Scientist: The target is a nitroreductase family deazaflavin-dependent oxidoreductase from Micromonosporaceae.

Target sequence: MTELPVDQREYNRKLIAEFRASGRRIEDRPLLLLTTAGRRSGQPRTTPMMYIRVDDGMYVIASNAGAVNDPDWFRNLVAEPAVTVEAEGEEYAAVARPVADEDRPVLWTRICERYPFFTEHQNGVERKIPVVELLRRG

Starting minibinder: MSEKEKKERFKKVQKIVYKFIKKLKKELKKKGRLNYEFLENLFFELVFSYGEKFKGTEEELKKELDEIYDYLTS

Predicted structure:
Amino acid sequence: MTELPVDQREYNRKLIAEFRASGRRIEDRPLLLLTTAGRRSGQPRTTPMMYIRVDDGMYVIASNAGAVNDPDWFRNLVAEPAVTVEAEGEEYAAVARPVADEDRPVLWTRICERYPFFTEHQNGVERKIPVVELLRRG
Amino acid sequence: MSEKEKKERFKKVQKIVYKFIKKLKKELKKKGRLNYEFLENLFFELVFSYGEKFKGTEEELKKELDEIYDYLTS
């Protein structure tokens, strides 16, 4: 299958199913599922995304492929920081915390060293692309 | 392959795929078909498949990107 439909629900549904069928771990791909509460509906919304570990912290990046607006999952977690994470073979409750401005510069530099394309995304938008720490609860 | 060679390959693959995604993004936006979440997940699937899983050569990557481009922009 070399061709993909543009319908994000079908693509995401297949990715979610593959991830879960693989025991919530895909070797050499830092993928997680983030479940947020929809800020309008209250319904859970599950989004597959890459994460990056910096030291002991786990982070997700609201780059939205360089779009001018933040992604819905980021807007959801700002309204309700309690989230569910499926990652590294586990499912657990977490608190999503946007990284504060004073901590962001060093962290952003380290992220962009690993993934230089984030520099390009940031240069292409006026918004400061959020970095979100996922803090495991119990 | 050494850890140094793996890192260089991963960086090279990122550049190639990013350039492709940027090109695809412009065309899909022009056609009113732009879906940002799809593009971001496609980017990572390609980068890790060719950069970490060694799915194929750089030439095979570029060929697959051309095929994806033609499919999505037709």

Colleague: Every structure and every effect on binding here is predicted by computation, not measured.

Scientist: Tell me whether F38H+F48I affects how the binder binds the target.

Colleague: It seems to: predicted binding weakens. The binder's Phe48 lies against the target's Arg29, Pro30 and Tyr115, which the smaller isoleucine only grazes. His38 keeps the old contact with target Tyr11 and adds Gln8, so the lost ring at 48 is the likelier cause. The starting design remains the incumbent.

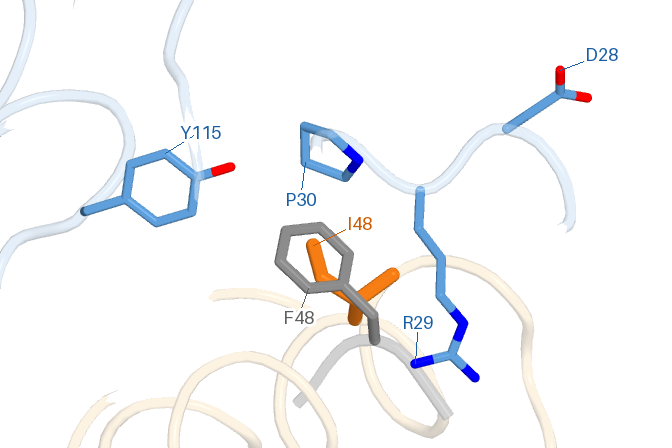
F48I beside target Asp28, Arg29, Pro30 and Tyr115, with the old side chain gray, the new one orange and target residues blue. These views use one predicted model apiece and draw its polar contacts as dashes; only those that persist from model to model count as bonds in the text.

Scientist: Should I prioritize K4E+Y36F+E40F+F43E when choosing which binders to make?

Colleague: No, predicted binding falls sharply, and the mutant has no reliable placement on the target. In the incumbent, Glu40 hydrogen-bonds to target Ser63 and the backbone of Asn64 and Ala65, which phenylalanine's side chain cannot do. Binder Tyr36 rests on that same loop, Phe43 touches target Phe117, and Lys4 has no lasting contact. The blame can't be apportioned.

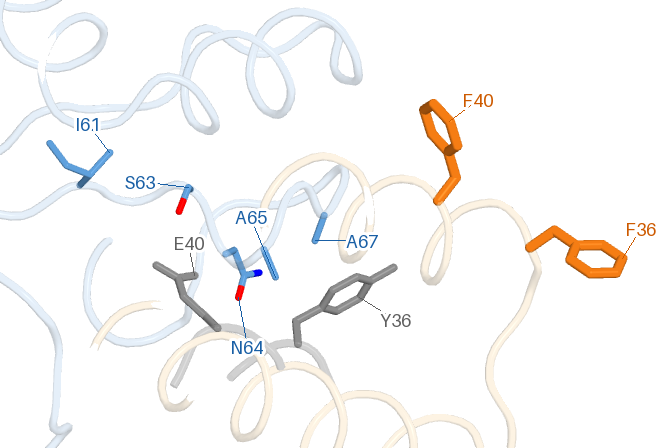
E40F and Y36F laid onto the earlier design's pose, near target Ser63, Asn64, Ala65 and Ala67.

Scientist: Say what E37K+I68A does to the interaction with the target.

Colleague: It loosens the modelled interaction. Binder Glu37 hydrogen-bonds to target Asn12, whereas lysine hardly reaches it, and Glu40 also loses its bond to the target's Ala65 backbone. Ala68 gains a contact with target Leu4, apparently too little to compensate.

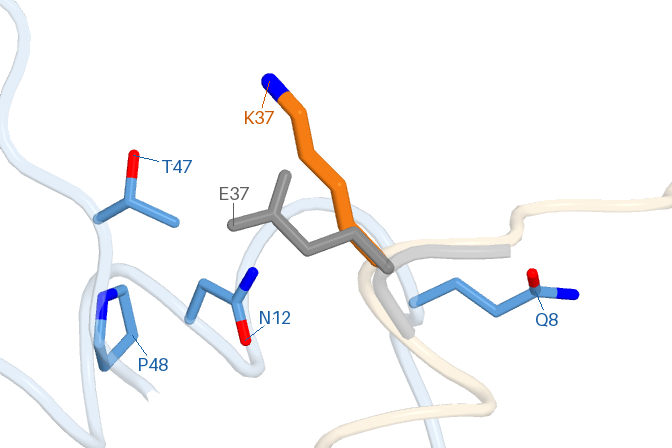
E37K with target Gln8, Asn12, Thr47 and Pro48.

Scientist: How would L42V+F48G change the interaction?

Colleague: It would weaken it greatly in the prediction, leaving no dependable docked structure. Binder Leu42 only brushes target Leu4 and Tyr11, but glycine at 48 removes the whole ring covering target Arg29, Pro30 and Tyr115. Glycine also tends to destabilize helices, so both packing and fold may suffer.

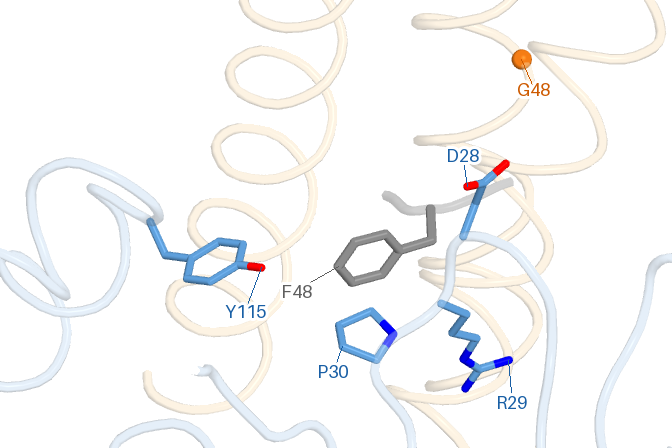
F48G overlaid on the earlier design's pose, with target Asp28, Arg29, Pro30 and Tyr115.

Scientist: Does E40S+N41Y cost us anything in binding?

Colleague: Yes, some predicted binding is lost. The binder's short Ser40 keeps the bond to the target's Ala65 backbone but drops those to Ser63 and Asn64. Tyr41 touches target Tyr11 and Leu15 as asparagine does, but lacks its hydrogen bond to Asn12. Both positions seem to depend on well-placed polar groups.

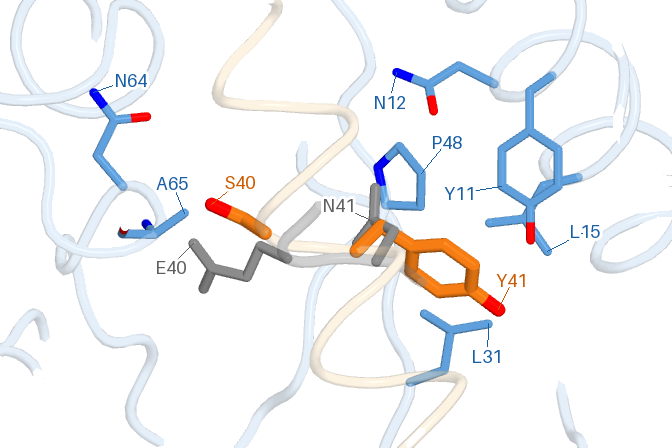
N41Y and E40S among target Tyr11, Asn12, Leu15, Asn64 and Ala65.

Scientist: Does binding survive Q14N+E45Q intact?

Colleague: No, it is predicted to weaken severely. Gln14, in the binder's first helix, hydrogen-bonds to the target's Arg114 backbone and sits against Tyr115 and Phe117. Asparagine, one carbon shorter, loses that bond and only skims the surface. Gln45 preserves glutamate's contacts with target Tyr11 and Arg29, so I suspect position 14, though the lost charge could matter too.

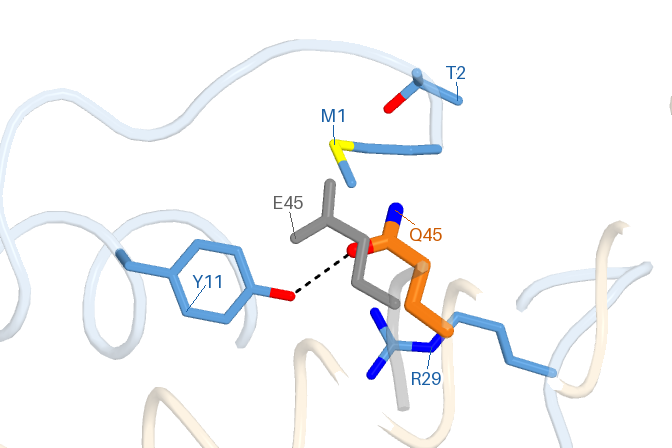
E45Q with target Met1, Thr2, Tyr11 and Arg29.

Scientist: Tell me whether L42F+E45A affects binding.

Colleague: It seems to: predicted binding improves, and this mutant becomes the incumbent. Where binder Leu42 scarcely meets the target, the larger phenylalanine packs against its Pro5 and Tyr11. Ala45 gives up the hydrogen bond to that tyrosine, so the added hydrophobic contact plausibly outweighs the loss.

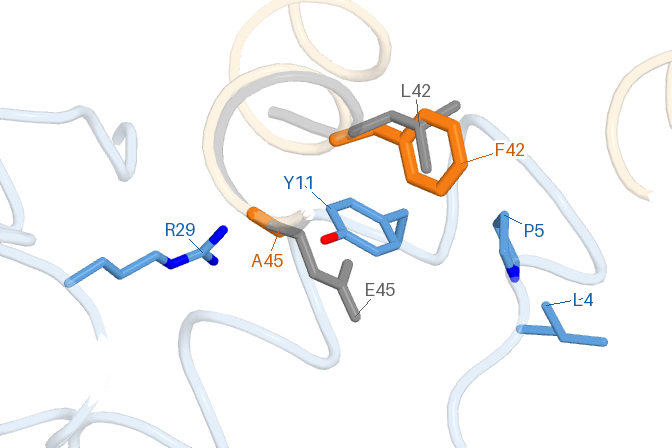
L42F and E45A beside target Leu4, Pro5, Tyr11 and Arg29.

Scientist: Should I prioritize Y36N+E40Y+A45P+Y71W?

Colleague: No, computed binding drops steeply, and the binding geometry is uncertain. The binder loses Glu40's carboxylate, which bonds to target Ser63 and Ala65, and Tyr36's ring against Asn64 and Ala67. Proline at 45 probably disrupts the second helix, which carries much of the interface. Binder Tyr71 has little contact to lose.

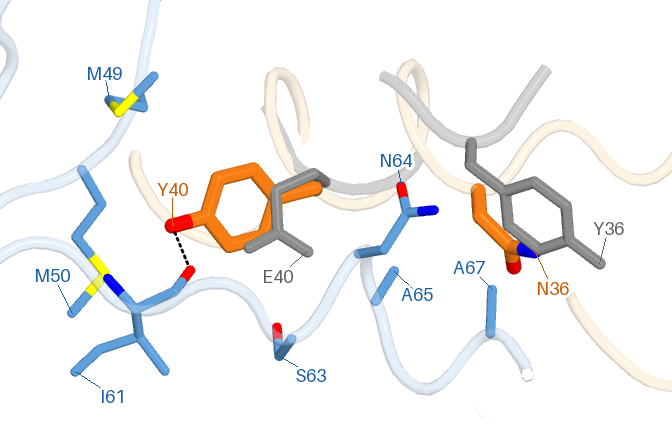
E40Y and Y36N near target Ser63, Asn64, Ala65 and Ala67.

Scientist: Say what F48Y+F54G does to the interaction.

Colleague: It tightens the predicted interaction, giving a new incumbent. Binder Tyr48 still lies on target Arg29 and Pro30, and now hydrogen-bonds to Asp28 and the Arg29 backbone. A ring with a hydroxyl appears well suited to this polar loop. Binder position 54, in a loop, makes no stable target contact before or after, though an indirect contribution is possible.

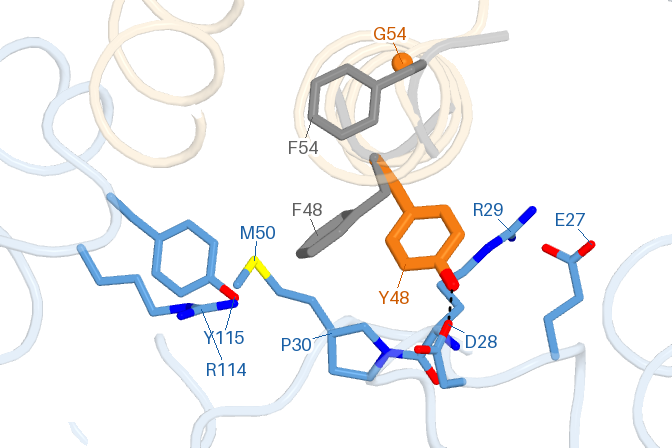
F48Y and F54G, with target Glu27, Asp28, Arg29, Pro30 and Tyr115.

Scientist: How would R33K+F43Q+F44Y+A45E change the interaction?

Colleague: It is predicted to strengthen it, so all four changes carry forward. Binder Phe43 has no consistent contact in the incumbent, while Gln43 meets target Phe117 and hydrogen-bonds to His121. Tyr44 keeps target Met50 but exchanges Pro30 and Tyr115 for Phe117 and Phe118. The restored Glu45 bonds to target Thr2 and Tyr11, and Lys33 retains the backbone bond to target Gln8. No single change can take the credit.

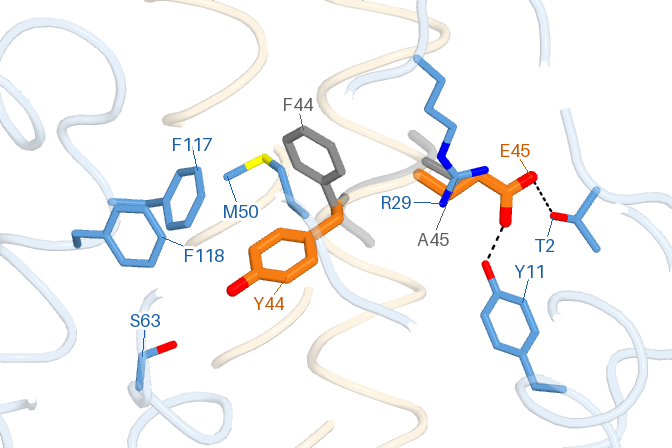
F44Y and A45E among target Thr2, Tyr11, Arg29, Met50, Phe117 and Phe118.

Scientist: Does Y44F+K53R cost us anything?

Colleague: Yes, predicted binding declines. Without its hydroxyl, the binder's ring at 44 leaves target Phe117 and Phe118 for Arg29 and Pro30, and Glu40 loses its bond to target Ser63. The hydroxyl may help orient the ring. However, binder Arg53 also moves a salt bridge from target Asp28 to Glu27, so either change could be responsible.

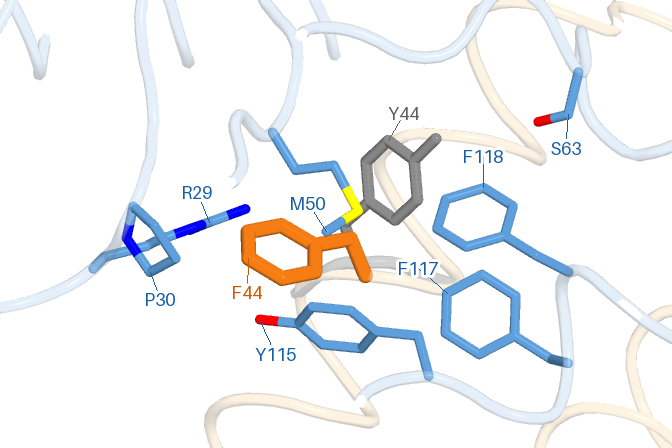
Y44F with target Arg29, Pro30, Met50, Phe117 and Phe118.

Scientist: Does binding survive E37F+E40K+Q43F+E67D intact?

Colleague: No, it falls a long way in the prediction, with no trustworthy arrangement of the complex. Lysine reverses the charge at binder position 40 and cannot accept hydrogen bonds as glutamate can at target Ser63 and Asn64. Phe43 cannot make glutamine's bond to target His121. Binder Glu37 and Glu67 have little or no contact in the incumbent, making them weaker suspects.

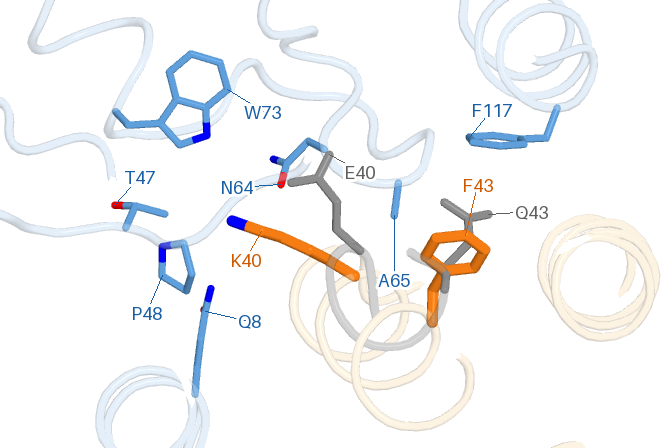
E40K and Q43F near target Asn64, Ala65, Trp73 and Phe117.

Scientist: Tell me whether Y36D+E40M affects binding.

Colleague: It seems to: predicted binding is much weaker. Binder Asp36 still touches target Ala67 and adds Asn64. Met40 reaches target Ala65, Phe117, Phe118 and His121, but forfeits the hydrogen bonds to Ser63 and Asn64. Hydrophobic contact here appears a poor substitute for those bonds, although losing the ring at 36 may also hurt.

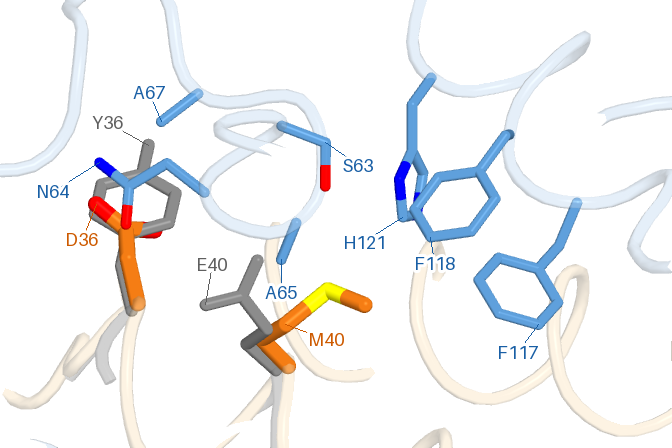
E40M and Y36D with target Ser63, Asn64, Ala67, Phe117, Phe118 and His121.

Scientist: Should I prioritize E52A+L61I?

Colleague: No, expected binding falls. Binder Glu52 forms a salt bridge with target Arg114, which alanine cannot, and the binder's Phe10 loses contact with that arginine too. Position 61 stays off the interface with either side chain, so the missing charge pair is the simpler explanation.

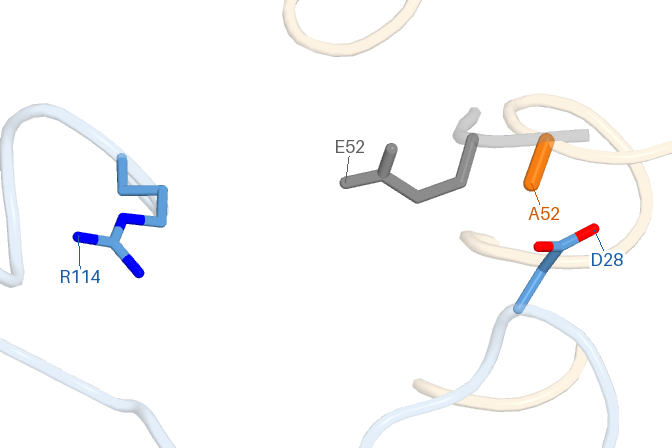
E52A beside target Asp28 and Arg114.

Scientist: Say what F10E+N41L+E45Q+K55Y does to the interaction.

Colleague: It loosens the modelled interaction considerably. Binder Glu10 gains a salt bridge with target Arg114 but gives up phenylalanine's packing there and on Tyr115. Leu41 loses the hydrogen bonds to target Asn12 and the Pro48 backbone. Gln45 trades bonds to target Thr2 and Tyr11 for one to Arg29, and Tyr55 adds one to target Glu27. The new polar contacts apparently don't repay the losses.

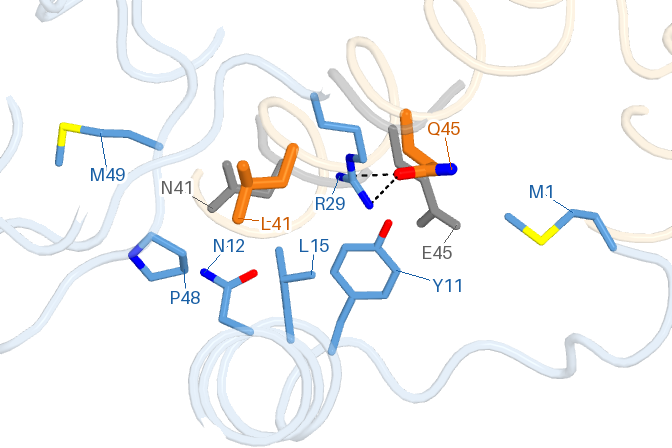
N41L and E45Q among target Tyr11, Asn12, Arg29, Pro48 and Met49.

Scientist: How would Q14L+Q43A+K55G+Y71F change the interaction?

Colleague: It is predicted to weaken it a great deal. Binder Leu14 keeps target Phe117 but loses Tyr115 and the bond to the Arg114 backbone, while Ala43 no longer reaches target Phe117 or His121. Binder Lys55 has only a faint contact to lose, and Phe71 stays on the target's N-terminal segment. The two lost glutamines are the likeliest causes.

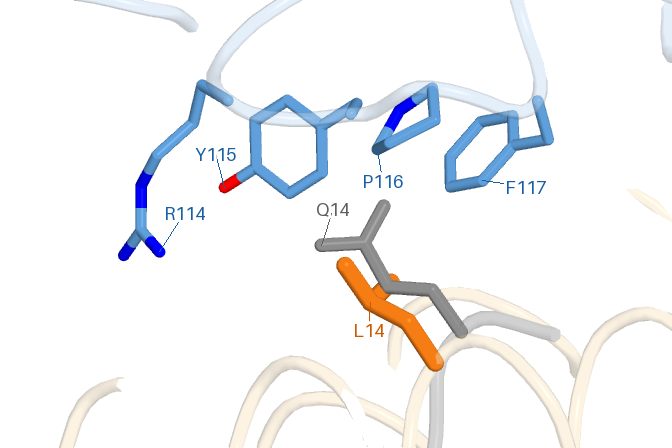
Q14L with target Arg114, Tyr115, Pro116 and Phe117.

Scientist: Which design comes out best overall?

Colleague: The one carrying R33K+L42F+F43Q+F44Y+F48Y+F54G, with position 45 back at its original glutamate. It is predicted to bind far better than the start, and its modelled interface is confident.

Final sequence: MSEKEKKERFKKVQKIVYKFIKKLKKELKKKGKLNYEFLENFQYELVYSYGEKGKGTEEELKKELDEIYDYLTS

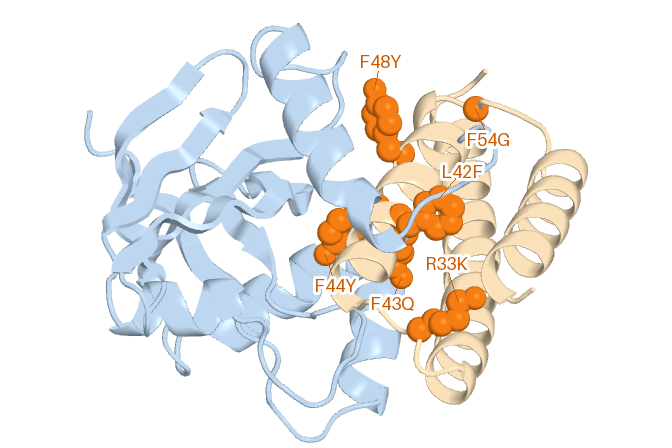
The final complex, with the target pale blue, the binder pale orange and side chains that differ from the start as orange spheres.

Scientist: So what does this target want from a binder?

Colleague: The predictions favor aromatic packing alongside precisely placed polar groups, mostly on the binder's second helix, though every inference comes from combined changes. The favored rings are Phe42 against target Tyr11, Tyr44 against target Met50, Phe117 and Phe118, and Tyr48 on the target loop from Glu27 to Pro30. From the first helix, Phe10 covers target Arg114 and Tyr115.

Among the binder's polar residues, they favor Glu40 for target Ser63 and Asn64, Asn41 for Asn12, Gln43 for His121, Gln14 for the Arg114 backbone and Glu52 for that arginine's charge. Glu45 bonds usefully to target Thr2 and Tyr11, though alanine is tolerated there alongside Phe42.

They disfavor replacing Glu40, since every mutant that does so fares worse. They also argue against shrinking the ring at 48, shortening Gln14, putting proline or glycine in the middle of the second helix, and trading the hydrogen-bonding side chains at 14, 40 and 41 for hydrophobic ones.